Substitutions in a minibinder against a YggS family enzyme

The target was a YggS family pyridoxal phosphate-dependent enzyme from Neisseria gonorrhoeae.

Target sequence: GQRDCGENYIQEWYGKTEELADLTDIVWHVIGDVQSNKTKFVAERAHWVHTVCRLKTAVRLSRQRRSLMPPLQVCVEVNIAGEAAKHGVAPEEAVALAVEVAKLPNLVVRGLMCVAKANSSETELKTQFQTMQKLLADLNAAGVKADVLSMGMSDDMPAAIECGATHVRIGSAIFGKRG

Starting minibinder: QDEYEEELYASIELSIENGRMTIALSDGPEGSEPVYQEFFDNYKEAFKAALEFLDEMEENEEKYSEFFEIPGFKEKFEEFKEEVKKVVEFLENQ

A model of the two together, with the target as the first chain:
């Protein structure tokens, strides 16, 4: 699904959007990691990016987003559980990053995104998602009008909903070999 | 990165974005299409409507044959529907 917009998926996705350019009602959400050398593809075709976790990435997206297009809708990804191998900015750095991103042209910071730690108990899920609620409140207190919590899929959906998720997804995808 | 790469072949997704529920299908190069979209005031009604629509799709597979004829799609559809059903059950017990 869209959460799998990694480096190879971004190039494949970009090709698909070129073929589907006539279908103007599609809203493209990038929910995978956006490597620095792939930001042009994202800036040309995405409507939302949920995975901004470095100012450098945001600066590139801002520069590459054409000013005549609707602004790119951005969530800052938070590494909510502190897992070293996971994407996202540390929770204590999230508001500062989002404030800096909000100063950039052609982007709109809409809020925050996280992927909860795998195999979390219900209590651990709620703690993680409640931390996200506090970070969103802190972001608003810092002067960025943000209203999005992108969190919740599959097994953690109930906890995410209880904790104010505004953007949720469930998906199933079939992958096959090129042939 | 060997001589074969996995490609997205098909997908079914449900998203809810500030009350707007969308179910979308993708068949690879043909692209993703919303097949159902409606605004709901709360998650309970959105997920219940999604489940009802998925039941209708299952009862009318011929209408959606370009997807149900894809190898593996029906199995993934059933898994997807079960995930939606679990969320409905959770919301009904609130």
């Amino acid at each position: 699904g869209q959460r799998d917009c990694g480096e190879n998926y971004i190039q494949e996705w970009y090709g698909k959007t070129e073929e589907l350019a006539d279908l103007t009602d599609i809203v493209w959400h990038v929910i995978g990691d956006v490597q620095s050398n792939k930001t042009k593809f994202v800036a040309e075709r995405a409507h939302w990016v949920h995975t901004v976790c470095r100012l450098k990435t945001a600066v590139r997206l801002s520069r590459q987003r054409r000013s005549l297009m609707p602004p790119l809708q951005v969530c800052v990804e938070v590494n909510i559980a502190g897992e070293a191998a996971k994407h996202g900015v540390a929770p204590e750095e999230a508001v500062a990053l989002a404030v800096e991103v909000a100063k950039l042209p052609n982007l709109v910071v809409r809020g925050l995104m996280c992927v909860a730690k795998a195999n979390s108990s219900e209590t651990e899920l709620k703690t993680q998602f409640q931390t996200m609620q506090k970070l969103l409140a802190d972001l608003n207190a810092a002067g960025v009008k943000a209203d999005v919590l992108s969190m919740g899929m599959s097994d953690d959906m109930p906890a995410a909903i209880e904790c104010g998720a505004t953007h949720v997804r469930i998906g199933s995808a079939i992958f096959g070999k090129r042939g | 990165q060997d001589e074969y790469e996995e490609e997205l072949y098909a997908s079914i997704e449900l998203s809810i974005e500030n009350g707007r529920m969308t179910i979308a299908l993708s068949d690879g190069p043909e692209g993703s299409e919303p097949v159902y979209q409606e605004f709901f005031d709360n998650y309970k009604e959105a997920f219940k409507a999604a489940l009802e629509f998925l039941d209708e799709m299952e009862e009318n597979e011929e209408k959606y044959s370009e997807f149900f004829e894809i190898p593996g799609f029906k199995e993934k559809f059933e898994e997807f529907k079960e995930e939606v059903k679990k969320v409905v059950e959770f919301l009904e017990n609130q």

All structures and changes in binding described here came from computation, not experiment.

The first variant, p.Glu83Leu + p.Phe90Val, altered the binder's third helix. Glu83 had hydrogen bonded to target Ser154 and rested on Ile170, while Phe90 lay against target Pro158 and Glu162. Predicted binding was reduced relative to the starting design, which remained the reference. Leucine could not make the hydrogen bond and valine reached only Pro158; either loss may have mattered.

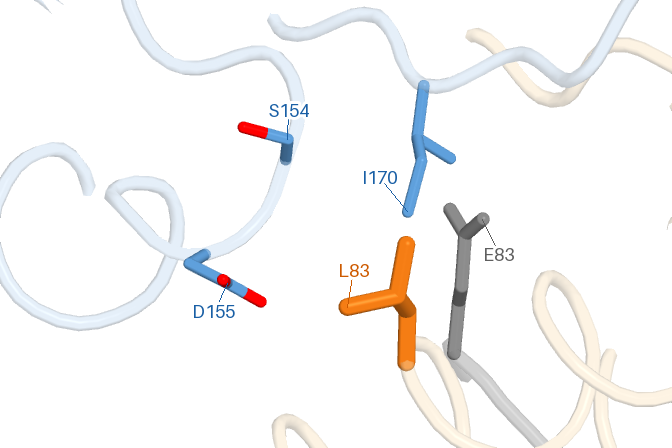
Binder p.Glu83Leu beside target Ser154, Asp155 and Ile170, with the old side chain gray, the new one orange and target residues blue. These views use one predicted model apiece and draw its polar contacts as dashes; the text counts only contacts that most of the models share.

In p.Pro71Leu + p.Phe80Thr + p.Phe90Leu, Phe90 was replaced along with a loop proline that grazed target Ile174 and a helical phenylalanine that covered target Ile170, Gly171 and Ser172. Predicted binding was greatly reduced, and no reliable complex emerged. Shrinking both aromatic side chains probably removed needed packing.

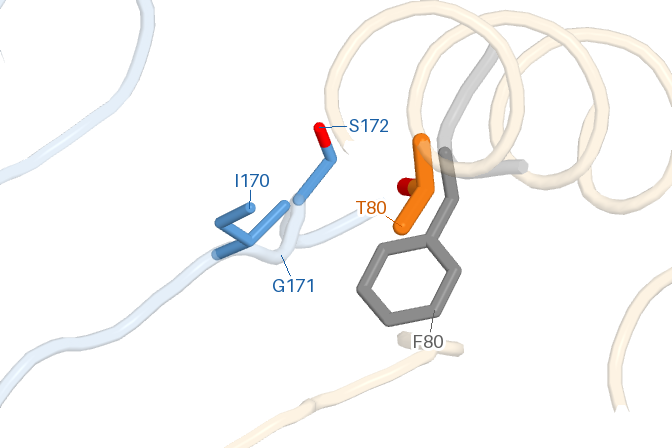
Binder p.Phe80Thr with target Ile170, Gly171 and Ser172.

Next came p.Tyr43Ser + p.Pro71Glu + p.Phe73Leu. Tyr43, in the binder's first helix, had packed against target Ile161 and Val168 and hydrogen bonded to the Ala165 backbone; Pro71 and Phe73 bordered target Ile174. The variant showed sharply reduced predicted binding, with no dependable pose. Serine was plausibly too short to fill both of tyrosine's roles, although that substitution was not tested alone.

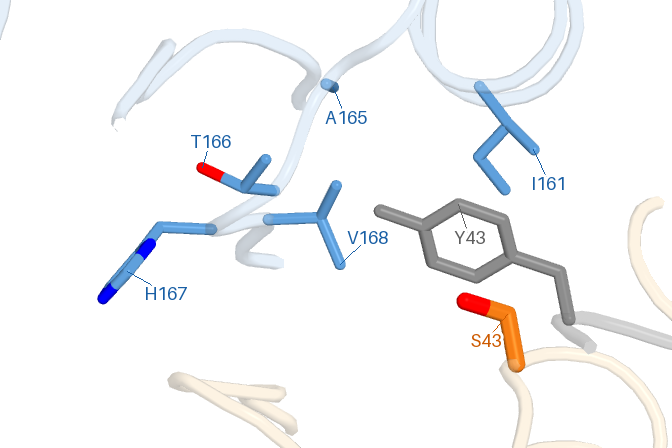
Binder p.Tyr43Ser with target Ile161, Ala165 and Val168.

The pair p.Phe47Leu + p.Phe73Thr removed helical rings that had contacted target Met157 and Ile174, respectively. Predicted binding was reduced. Neither smaller residue kept a steady contact, suggesting a loss of hydrophobic burial, and binder Phe90 slipped off target Glu162.

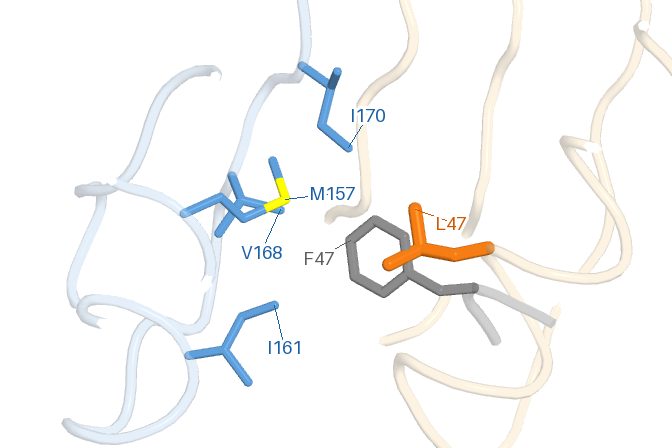
Binder p.Phe47Leu with target Met157, Ile161, Val168 and Ile170.

In p.Tyr4Glu + p.Lys76Met, the loop tyrosine had only brushed target Lys177, and the third-helix lysine had leaned on target Ile174. Predicted binding was improved, and this variant became the reference. Met76 extended across target Ser172, Ala173 and Ile174, while binder Phe73 left Ile174. A flexible, uncharged chain probably suited this largely nonpolar stretch. Glu4 showed no steady contact here, but an electrostatic contribution remained possible.

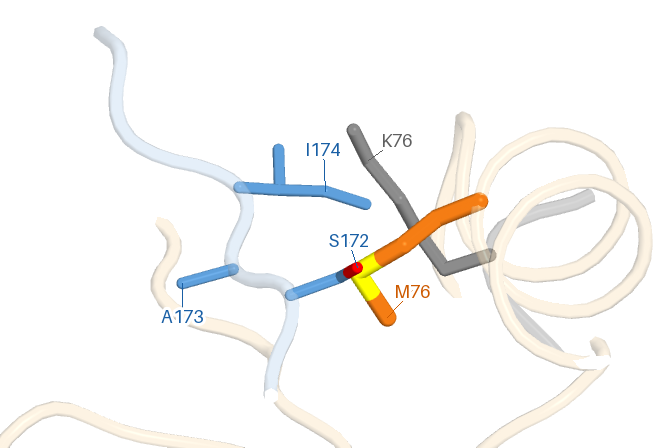
Binder p.Lys76Met with target Ser172, Ala173 and Ile174.

Three substitutions followed, p.Tyr9Leu + p.Glu13Asn + p.Ser32Pro. In the binder's first strand, Tyr9 had touched target Phe175 and Glu13 had formed a salt bridge with target Arg169; Ser32 skimmed target Cys5 and Trp28. With predicted binding improved, all three entered the reference. Leu9 packed on target Ile174, Phe175, Gly176 and Arg178, Pro32 met target Cys5, and binder residues 8, 9 and 27 made backbone hydrogen bonds to Arg178. These gains may have outweighed the lost salt bridge.

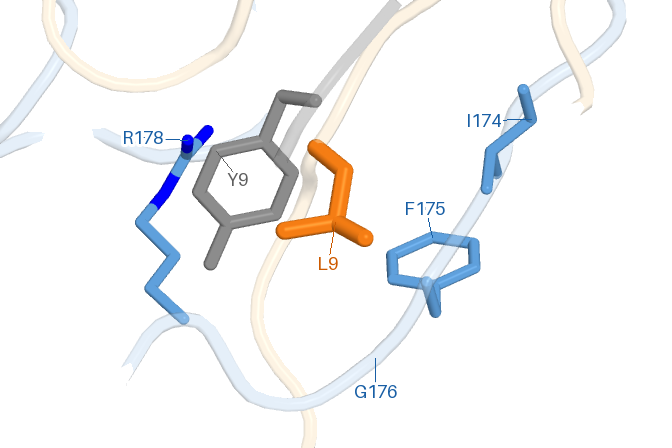
Binder p.Tyr9Leu with target Ile174, Phe175, Gly176 and Arg178.

The variant p.Leu14Ile + p.Met76Glu changed a strand residue paired through its backbone with target Ile170, and the methionine spanning target Ser172 to Ile174. Predicted binding was reduced. Ile14 kept the pairing, and Glu76 hydrogen bonded to target Ser172 but missed Ala173. Placing a charge against this surface may have cost more than the bond returned. Binder Arg20 also lost its salt bridge with target Asp4.

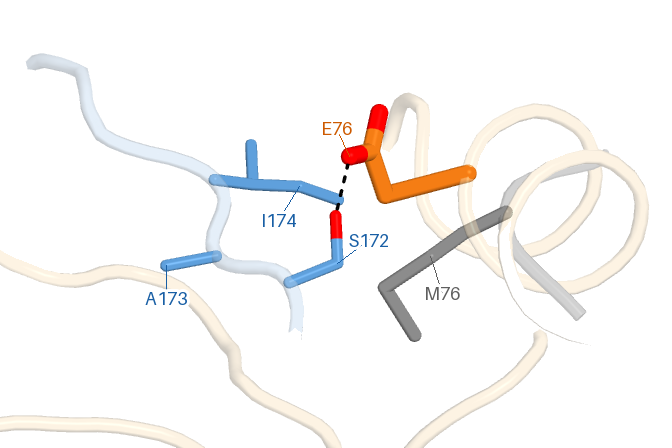
Binder p.Met76Glu with target Ser172, Ala173 and Ile174.

Met76 changed again in p.Ile16Asp + p.Pro34Ala + p.Met76Phe. Ile16 had both paired with and packed on target Val168, and Pro34 had contacted target Arg3 and Cys5. Predicted binding was heavily reduced, and the complex could not be modelled with confidence. Aspartate, charged and poorly suited to strands, was a likely cause, though the rigid ring at 76 could also have interfered.

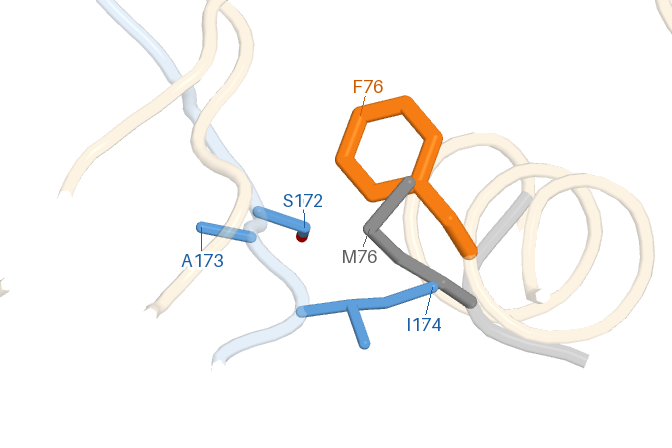
Binder p.Met76Phe, laid onto the reference pose, with target Ser172, Ala173 and Ile174.

In p.Glu17Ile + p.Asn18Asp + p.Met76Trp, the same methionine was replaced along with Glu17, which lay against target Asp4, His29 and His167, and Asn18, whose backbone bonded to target Thr166. The result was greatly reduced predicted binding. Ile17 retained the histidine contacts and Trp76 still covered the target strand, but Asp18 lost the backbone bond, and several contacts with the target's N-terminus disappeared. This end of the strand pairing may have frayed.

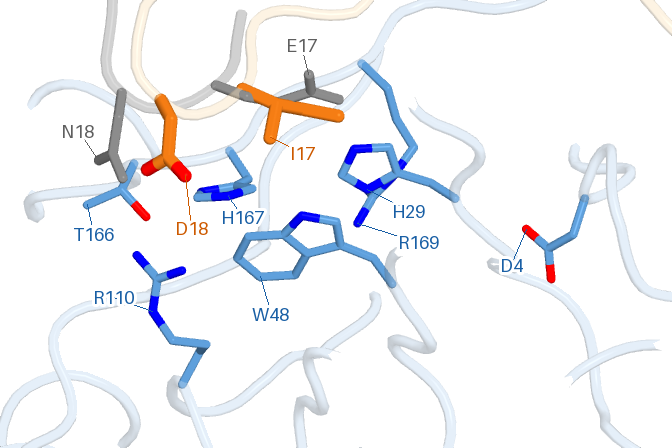
Binder p.Glu17Ile + p.Asn18Asp with target Asp4, His29, Thr166 and His167.

For p.Glu4Asp + p.Thr22Ser + p.Asp27Gly, the old contacts were peripheral: Glu4 with target Lys177 in the current reference, Thr22 faintly with target Asp4, and Asp27 with target Arg178. Predicted binding was essentially unchanged, and the reference stood. None of the replacements held a steady contact, so these interactions were probably dispensable, or offset by binder Glu83 regaining target Ser154 and Ile170.

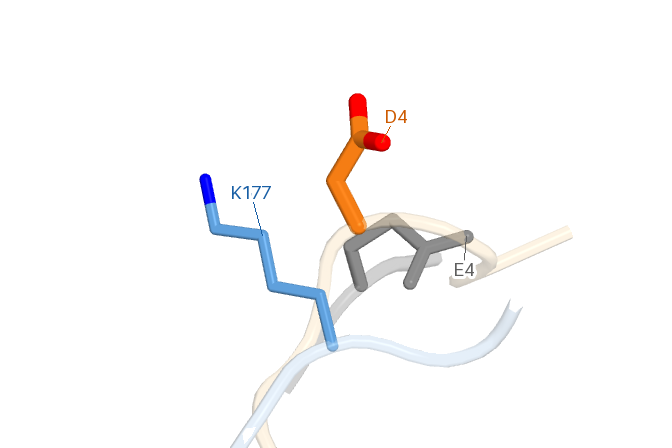
Binder p.Glu4Asp with target Lys177.

The combination p.Glu4Asp + p.Glu6Leu + p.Asn18Phe affected loop residues contacting, in order, target Lys177, Phe175 and Gly176, and Thr166. Predicted binding was severely reduced, with no trustworthy pose. Since Asp4 had been tolerated, suspicion fell on the other two. Asparagine readily adopts turn conformations that phenylalanine disfavors.

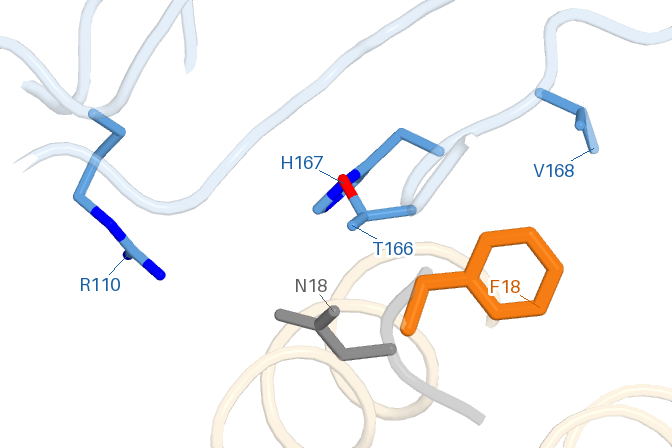
Binder p.Asn18Phe with target Arg110, Thr166, His167 and Val168.

In p.Glu7Ala + p.Leu14Phe + p.Glu33Ala, the strand glutamates had formed salt bridges with target Arg178 and Lys16, respectively, and Leu14 had paired with target Ile170. Predicted binding was about the same, so none was retained. Both bridges vanished, but Ala7 kept its backbone bond to target Gly176, and Phe14 added packing on Ile170. Either the bridges contributed little or the packing compensated.

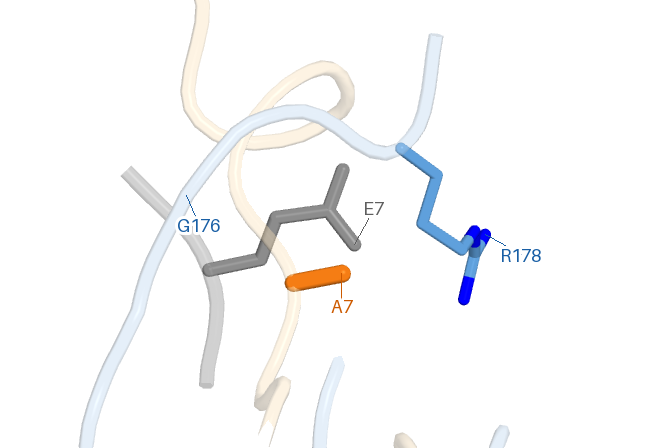
Binder p.Glu7Ala with target Gly176 and Arg178.

The variant p.Glu3Tyr + p.Thr22Ile + p.Phe90Trp replaced two residues with little or no target contact, and the ring on target Pro158 and Glu162. Predicted binding was improved, making this the reference. Trp90 kept both contacts and also reached target Ile161, whereas Tyr3 and Ile22 made no steady ones. The larger ring was the likeliest contributor, consistent with the poorer variants bearing valine or leucine there. Binder Glu17 also left the like-charged target Asp4 and hydrogen bonded to His29.

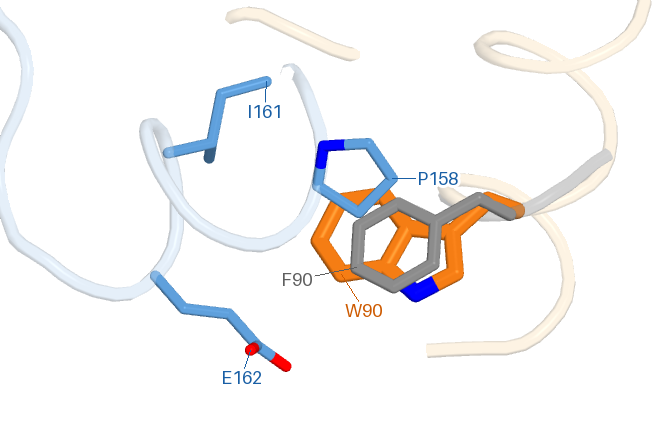
Binder p.Phe90Trp with target Pro158, Ile161 and Glu162.

Three strand positions changed in p.Ser15Tyr + p.Glu17Met + p.Ala24Ile. Ser15 had grazed target Val168 and Arg169, Glu17 had engaged target His29 and His167, and Ala24 had no steady partner. Predicted binding was practically unchanged, and the reference was kept. Tyr15 packed on target Ile31 and Arg169, perhaps balancing the hydrogen bond that Met17 gave up while still touching both histidines.

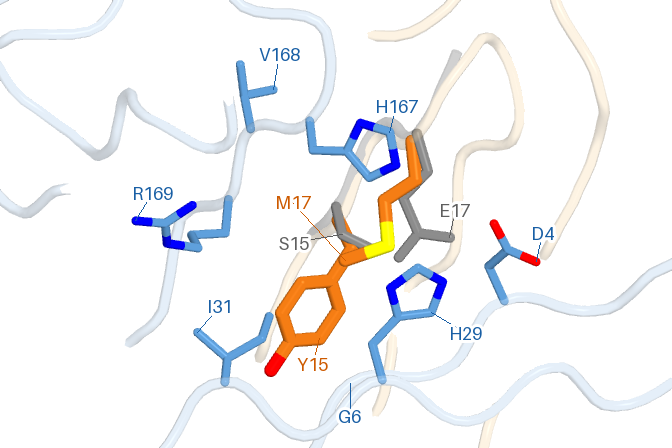
Binder p.Ser15Tyr + p.Glu17Met with target His29, Ile31, His167 and Arg169.

The first two substitutions recurred in p.Ser15Tyr + p.Glu17Met + p.Ser26Asp, whose Ser26 had lacked a stable target contact. Again predicted binding was effectively unchanged, and nothing was carried forward. Asp26 formed a salt bridge with target Lys16 as binder Glu33 lost its own, apparently an even exchange.

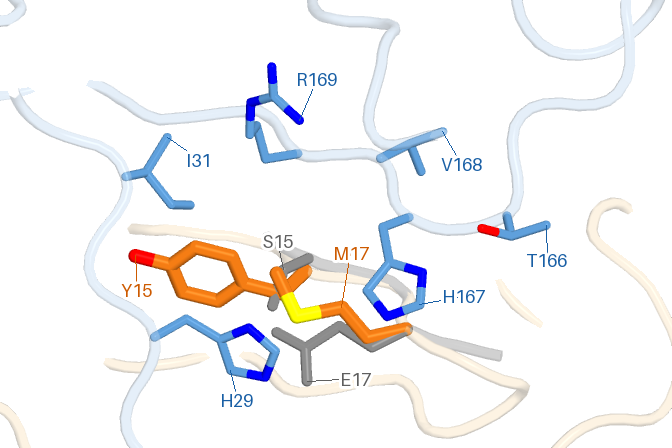
Binder p.Ser15Tyr + p.Glu17Met with target His29, His167 and Arg169.

In p.Glu6His + p.Leu8Tyr + p.Ile12Tyr, binder Glu6 had touched target Phe175, Leu8 had packed on target Tyr9 and Phe175, and Ile12 had paired with target Ser172. Predicted binding was greatly reduced. The Phe175 contacts and Ser172 pairing survived, but Tyr8 traded target Tyr9 for Ala173, binder Asn18 lost target Thr166, and binder Phe80 left target Gly171. The added rings may have displaced the strand, though the contacts only partly explained so large a drop.

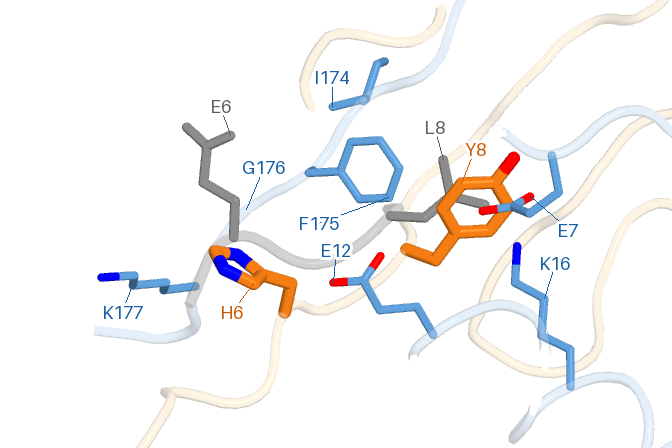
Binder p.Glu6His + p.Leu8Tyr, with the old binder laid onto the new pose, beside target Ile174, Phe175 and Gly176.

The best design was therefore p.Glu3Tyr + p.Tyr4Glu + p.Tyr9Leu + p.Glu13Asn + p.Thr22Ile + p.Ser32Pro + p.Lys76Met + p.Phe90Trp, with a confidently modelled interface and predicted binding greatly improved over the start.

Final sequence: QDYEEEELLASINLSIENGRMIIALSDGPEGPEPVYQEFFDNYKEAFKAALEFLDEMEENEEKYSEFFEIPGFKEMFEEFKEEVKKVVEWLENQ

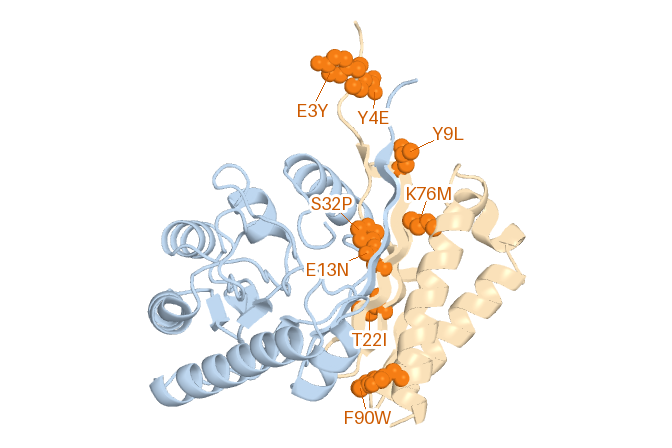
The final complex, with the target pale blue, the binder pale orange and side chains differing from the start as orange spheres.

The predictions favored a binder whose residues 7 to 18 paired, backbone to backbone, with target Thr166 to Gly176, with leucines at 8 and 9, a hydrophobic side chain at 16 and asparagine at 18. In the binder's helices, they favored aromatics at 43, 47, 80 and 90, notably tryptophan against target Pro158, Ile161 and Glu162, along with flexible, uncharged methionine at 76 and a hydrogen-bonding glutamate at 83. Peripheral salt bridges appeared expendable. Although substitutions were only tested in combination, the predictions argued against shrinking those aromatics, placing charge at 16 or 76, adding rings at 8, 12 or 76, and replacing binder Glu6 or Asn18.